A phenylalanine in a loop is the most distinctive residue of this site on the target, a DUF1801 domain-containing protein. The binder is a 71-residue minibinder with two helices. All structures and binding outcomes here are computed, and only experiments could confirm them.

Target sequence: MPRTTIQVSFQDAQAHVHEAVKKILLEAGYHEVAYGDEIVWKKGTGMLTAMQYIKVTYQGNTLFLSGWTRVGLGQYGFKEQDLEGFVAAIPKKMVKKVMERIQSAVAHM

Starting binder: SREEIREVIRALRFHIRLYRIALRLFRRALRRGDSRGADYFAEAIEFNRENIEYLLDKLEELIEEEEAEEQ

Computed backbone of the complex, before any changes:
């Protein structure tokens, strides 16, 4: 399933934008982790809860934010879930809110 | 829609299953004196409970919407 992705344009220096993004993610309880060949931001642990993920990438003056969750056992086990649907809906809303906070902050930069 | 109702029911079954697993593992952690495990499984119990309650509210909403559309 594709991750939920939004784009945000900015005019400030990328380094300044990234510091703001990092501050929001840290305040929301996310930490950078290795994720295969990627570096992503993760909140939560374990198989019986939901793990919340956000990936931050930059291309020119555009910030790309991707959000997804992973939920433990059963037919959903360990597969990436986009931010739609009813399985682990509360964590999905939480990821969306953080992405929206970042979008709002960066759009003014 | 009827498909959304079916999806909510599937999600409820999933979270109820995980809730029961978390409860069993919590009790085991307590018997073994595994305090880190007990804390983790308590969080898992609460996580699944919160999602079950949310889904029950959503289910009620979807059923009311479906009844209104049938009139």
């Amino acid at each position: 399933m594709p991750r939920t992705t939004i784009q945000v344009s900015f005019q400030d220096a990328q380094a300044h934008v990234h510091e703001a993004v990092k501050k929001i993610l840290l305040e929301a309880g996310y930490h950078e982790v290795a994720y295969g060949d990627e570096i992503v931001w993760k909140k939560g642990t374990g198989m019986l809860t939901a793990m919340q993920y956000i990936k931050v990438t930059y291309q020119g003056n555009t910030l790309f934010l991707s959000g997804w969750t992973r939920v433990g056992l059963g037919q959903y086990g360990f597969k990436e879930q986009d931010l739609e649907g009813f399985v682990a809906a509360i964590p999905k809303k939480m990821v969306k809110k953080v992405m929206e906070r970042i979008q709002s902050a960066v759009a003014h930069m | 829609s009827r498909e959304e109702i079916r999806e909510v029911i599937r999600a409820l079954r999933f979270h109820i299953r995980l809730y029961r697993i978390a409860l069993r593992l919590f009790r085991r952690a307590l018997r073994r004196g595994d305090s880190r495990g007990a804390d983790y499984f308590a969080e898992a119990i609460e996580f699944n409970r919160e999602n079950i309650e949310y889904l029950l509210d959503k289910l009620e909403e979807l059923i009311e919407e479906e009844e209104a559309e049938e009139q």

Each step edits the incumbent, meaning the best binder so far.

## Step 1: V8A

Binder V8 sits in helix 1, with no assignable contacts because the starting design does not dock reliably. What is V8A likely to do to binding?

Prediction: Likely nothing. The binder still has no dependable placement, and the starting design remains the incumbent.

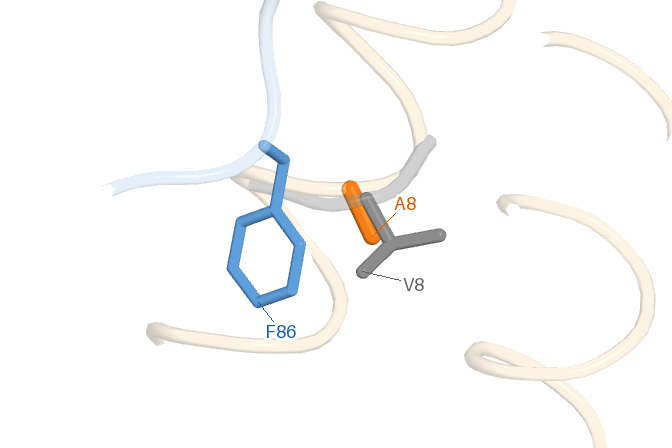
V8A near target F86, with the old side chain gray, the new one orange and the target's residues blue. Here and below, any dashes link polar atoms that lie close in one sampled model; the description keeps to bonds found in a majority of the models.

## Step 2: E50D

E50D shortens an acidic side chain in helix 2, whose contacts are equally uncertain. Would this variant outcompete the incumbent?

Prediction: Plausibly not; they look evenly matched. Docking stays unresolved, and the edit is dropped.

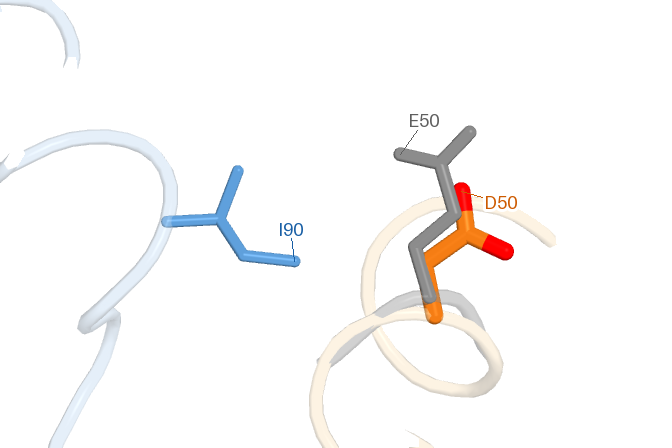
E50D beside target I90.

## Step 3: N51D

Neighboring N51 also has no established partner. What consequence does N51D, which turns its amide into a carboxylate, have for binding?

Prediction: Modelled binding becomes far stronger, and the edit is kept. The binder now docks in a defined way, with D51 against target A88 and I90 and hydrogen-bonded to the backbone of A89. A target helix begins here, and its exposed backbone NH groups probably suit a negatively charged acceptor.

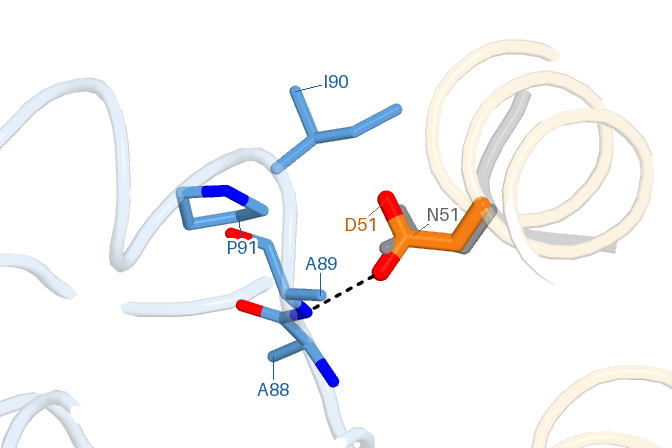
N51D with target A88, A89, I90 and P91.

## Step 4: V8A

In the new incumbent, V8 rests against target F86. Suppose we introduce V8A here: what happens to binding?

Prediction: Computed binding increases, and A8 is carried forward. It still touches target F86, which binder L62 now reaches too, while binder Y40 loses target G46 and binder F47 loses target L48 and A50. The smaller side chain may let the ring settle between the helices, a benefit that presumably requires a docked binder.

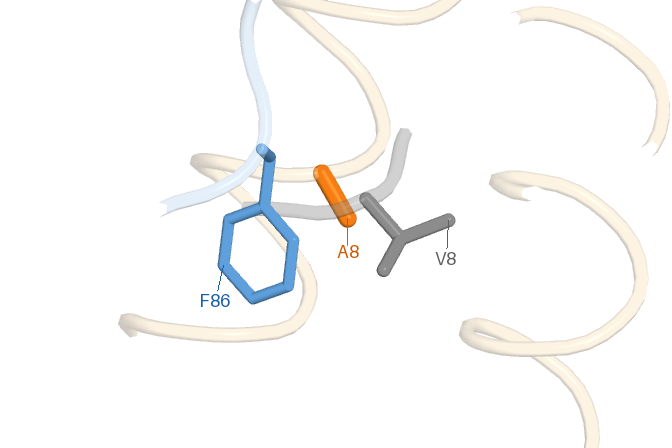
V8A beside target F86.

## Step 5: F14Y

F14, in helix 1, contacts target V71, Y76 and V87. Is it fair to say that F14Y, which adds a hydroxyl, outperforms the incumbent?

Prediction: Yes, it is expected to bind better, and it becomes the incumbent. Y14 keeps those contacts and adds a hydrogen bond to the backbone of target L73. Tyrosine seems to suit a loop offering both nonpolar side chains and accessible backbone.

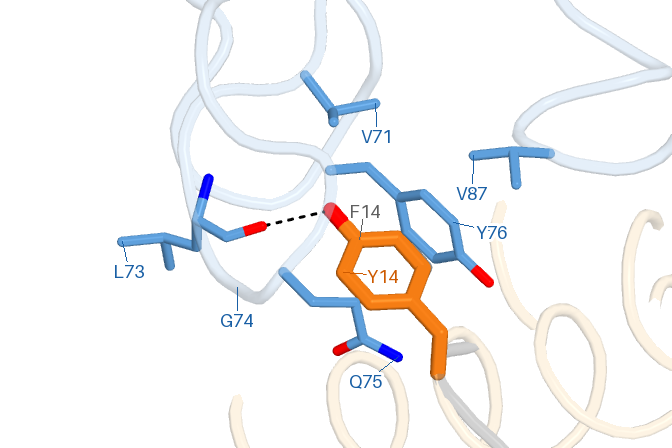
F14Y among target V71, L73, Y76 and V87.

## Step 6: E66H

E66 lies near the end of helix 2, without lasting target contact. Can the E66H variant out-bind the incumbent?

Prediction: No, it ties. Histidine finds no partner either, which probably explains why removing the charge matters little. E66 stays.

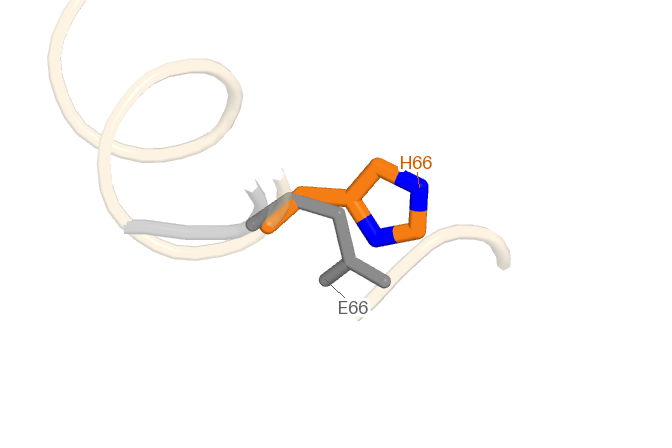
E66H, with no target residue close enough to draw.

## Step 7: E4R and Y40M

E4, in helix 1, leans on target F86. Y40, in helix 2, hydrogen-bonds to target T45 and the backbone of M47 and L48. What are E4R and Y40M together likely to do to binding?

Prediction: Likely enhance it, and both are kept. R4 only grazes target F86, while M40 lies against target T45 and M47. Binder F41 gains contact with target M47, and binder F47 with target P91. Flexible, nonpolar methionine may fit this loop better than tyrosine, but this step alone cannot divide the credit.

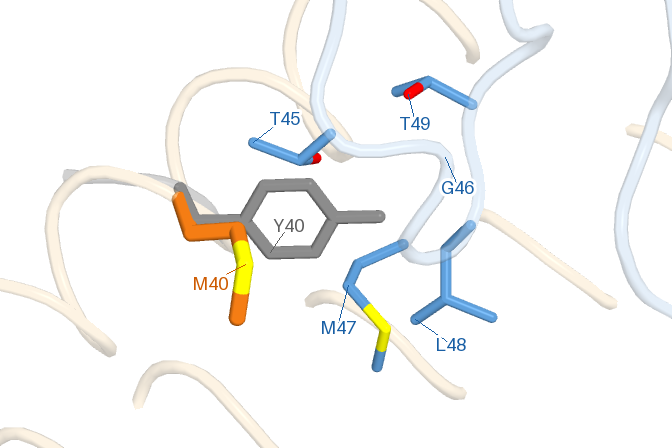
Y40M beside the target loop from T45 to T49.

## Step 8: E50D

Binder E50 now brushes target I90. Would the E50D variant outcompete the incumbent?

Prediction: Plausibly not; the two appear level. D50 makes the same glancing contact, suggesting a peripheral position where either acid serves. E50 is retained.

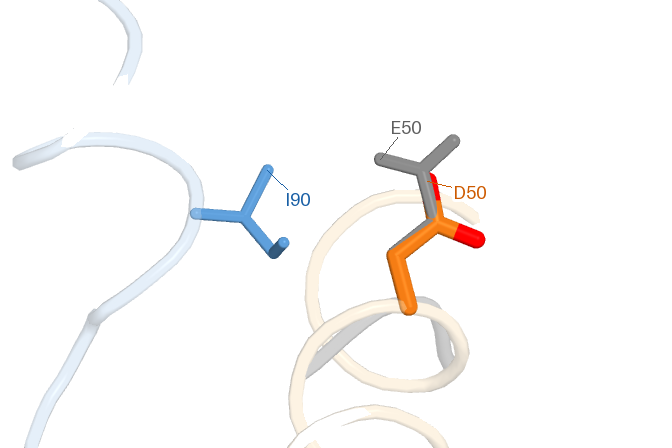
E50D near target I90.

## Step 9: A8K and L62M

A8 in helix 1 and L62 in helix 2 both touch target F86. What consequence do A8K and L62M have for binding?

Prediction: Modelled binding becomes far weaker, and both are discarded. K8 still meets F86, but M62 has no stable contact. Binder Y54 gains F86, binder E7 loses it, and binder F47 loses target P91. A long, charged lysine may crowd the ring, or the loss of leucine's packing may hurt; neither edit is tested alone.

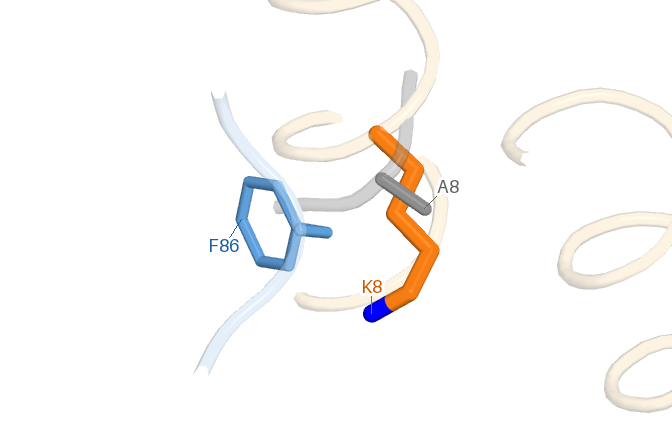
A8K beside target F86.

## Step 10: Y54A

Y54, in helix 2, lies across target A89, I90 and K93. If we introduce Y54A, what happens to binding?

Prediction: Computed binding decreases, so Y54 stays. A54 holds no contact, and binder F47 again loses target P91. A methyl group is probably too short to reach the helix surface that the ring covers.

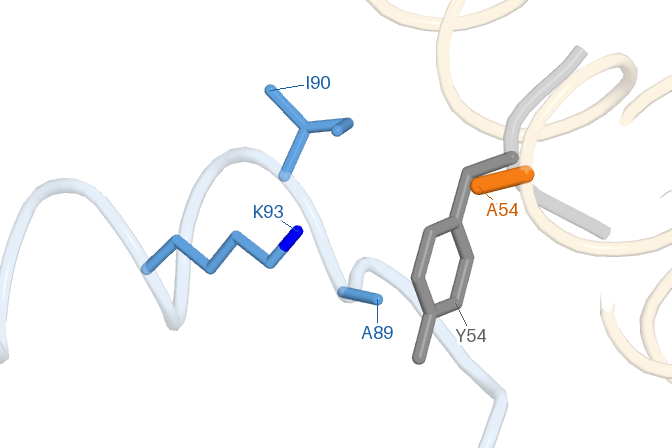
Y54A facing target A89, I90 and K93.

## Step 11: S35P

S35 sits early in helix 2 and does not engage the target. Is it accurate to say that S35P outperforms the incumbent?

Prediction: No, expected binding is on par, and S35 remains. P35 is likewise outside the interface. Proline is often tolerated in a helix's first turn, which may explain the lack of a penalty.

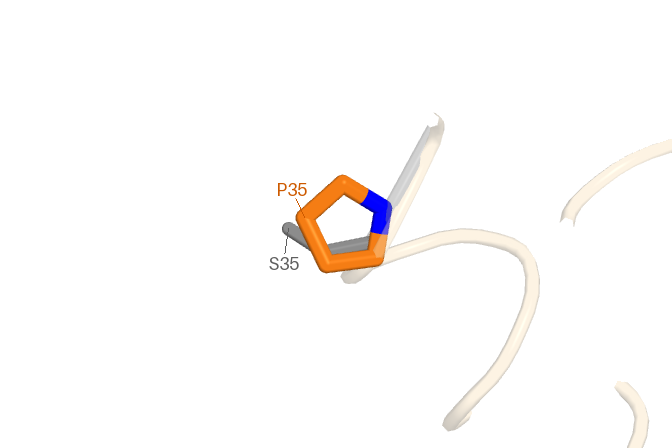
S35P, with no target residue in drawing range.

## Step 12: N48L

Binder N48, in helix 2, hydrogen-bonds to the backbone of target L48. Can the N48L variant out-bind the incumbent?

Prediction: No, it falls short, and N48 stays. The new leucine only skims target L48. Helix 1 contacts shift too: binder Y14 gains target G74, binder H15 trades target A88 for V87, and binder A11 and L18 lose target V87 and L48, respectively. Leucine cannot replace the amide's hydrogen bond, which probably helps position the binder.

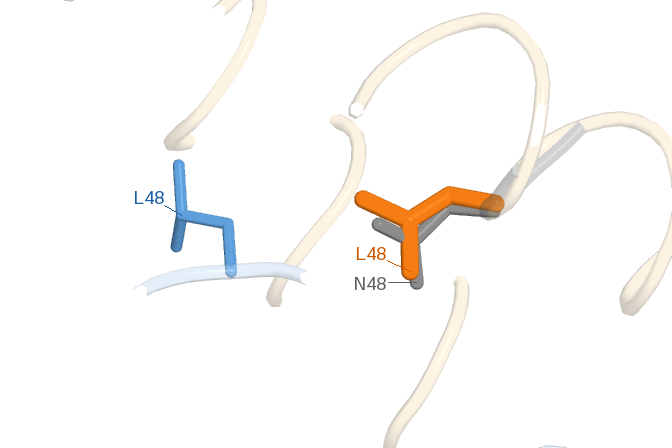
Binder edit N48L beside the target's L48.

## Step 13: Y19F

Y19, in helix 1, has no consistent target partner. What is Y19F likely to do to binding?

Prediction: Likely nothing, and it is not adopted. F19 also stays off the target, so the hydroxyl appears dispensable. Binder F41 loses contact with target M47 at no evident cost.

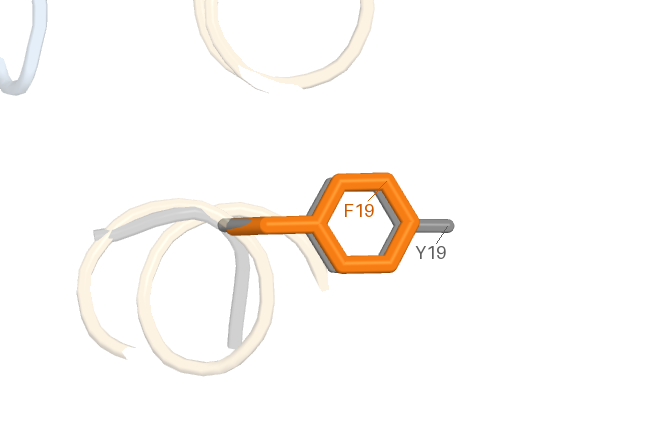
Y19F, with no target residue near enough to show.

## Step 14: A42G

A42 lies in helix 2, outside the interface. Would the A42G variant outcompete the incumbent?

Prediction: Plausibly not; neither has an edge. G42 gains no contact, and any loosening of the helix by glycine does not show in the outcome. A42 is kept.

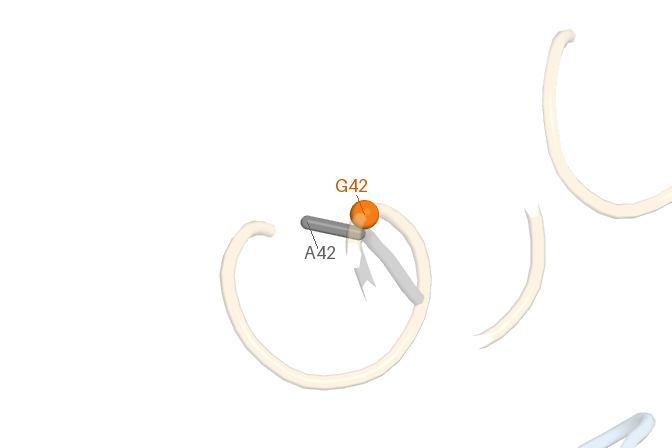
A42G, with no target residue close enough to appear.

## Step 15: L30V

L30, in helix 1, makes no persistent target contact. What consequence does L30V have for binding?

Prediction: None to speak of in modelled binding. Valine generally favors helices less than leucine does, but it too stays clear of the target, probably making the swap unimportant. L30 remains.

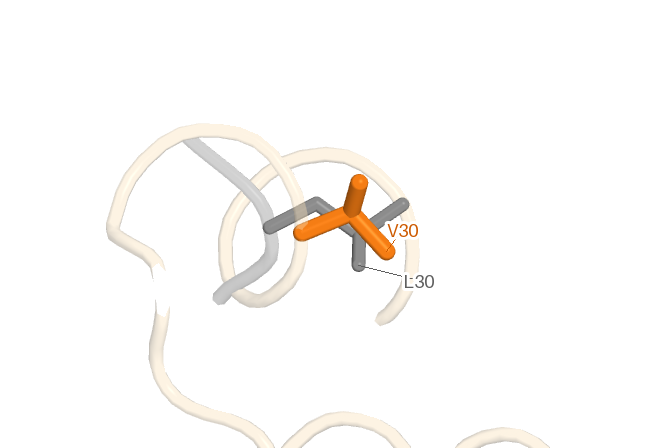
L30V, with no nearby target residue to draw.

## Step 16: Y14R

Binder Y14 now nestles against target L73, Y76 and V87 and hydrogen-bonds to the L73 backbone. Suppose we introduce Y14R: what happens to binding?

Prediction: Computed binding drops sharply, so Y14 stays. R14 keeps only V87, and binder L18 loses target L48 and L73. Charged, flexible arginine apparently replaces neither the ring's packing nor its well-placed hydroxyl.

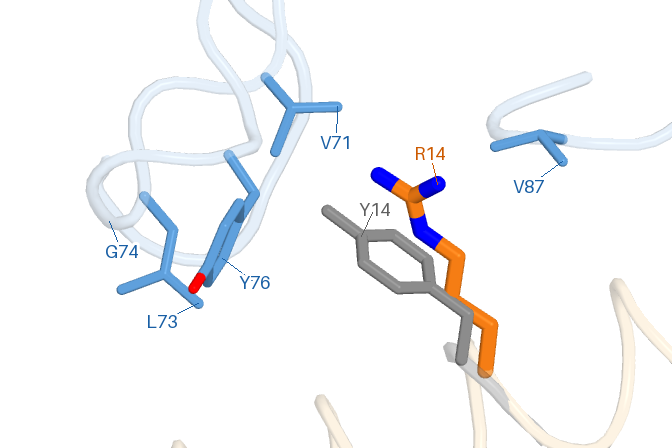
Y14R among target V71, L73, Y76 and V87.

## Step 17: R4E

Binder R4 scarcely reaches target F86, and R4E restores the original glutamate. Is it fair to say that this variant outperforms the incumbent?

Prediction: No, expected binding is comparable, and R4 stays. E4 rests on F86 again without apparent benefit. Since this variant retains M40, the gain in step 7 most likely comes from Y40M.

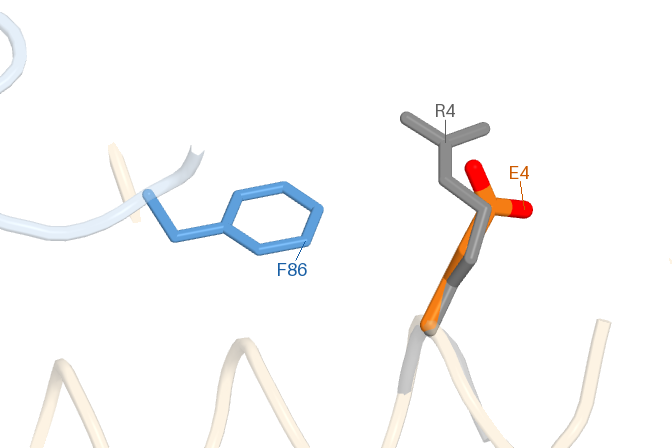
R4E beside target F86.

## Step 18: F41L

F41, in helix 2, contacts target M47 and L48. Can the F41L variant out-bind the incumbent?

Prediction: No, it draws level, and F41 is retained. L41 keeps M47 but loses L48, suggesting that a smaller nonpolar side chain is enough here.

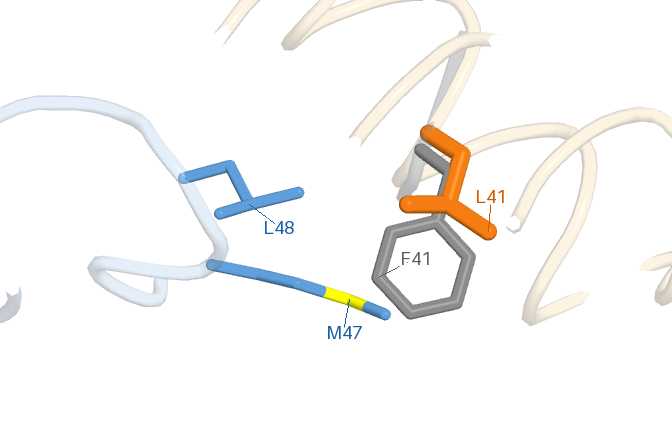
F41L with target M47 and L48.

## What the target wants

The best design carries E4R, V8A, F14Y, Y40M and N51D. It has a confidently modelled interface and is predicted to bind far better than the start.

Final binder: SRERIREAIRALRYHIRLYRIALRLFRRALRRGDSRGADMFAEAIEFNREDIEYLLDKLEELIEEEEAEEQ

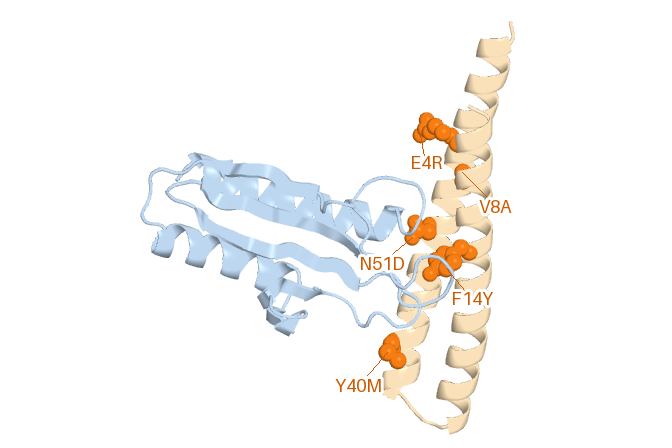
The final complex, with the target pale blue, the binder pale orange and side chains that differ from the start as orange spheres.

The predictions favor polar side chains that meet the target's exposed backbone. Foremost is aspartate at binder position 51, which bonds to target A89 and I90 in the final model. Tyrosine at 14 bonds to target L73, and asparagine at 48 to target L48. Binder H15 does likewise with target A88, though no edit tests it.

Around these bonds, they favor fitted nonpolar packing: a large ring at binder position 54 against the target helix, probably methionine at 40 against target T45 and M47, and either phenylalanine or leucine at 41. Target F86 appears best served by a small alanine at binder position 8, with binder E7, A11, L55, K58 and L62 completing its surroundings.

The predictions argue against arginine at 14, leucine at 48, alanine at 54, and lysine at 8 combined with methionine at 62. The edits tried at binder positions 4, 19, 30, 35, 42, 50 and 66, at or beyond the rim of the interface, leave expected binding about the same.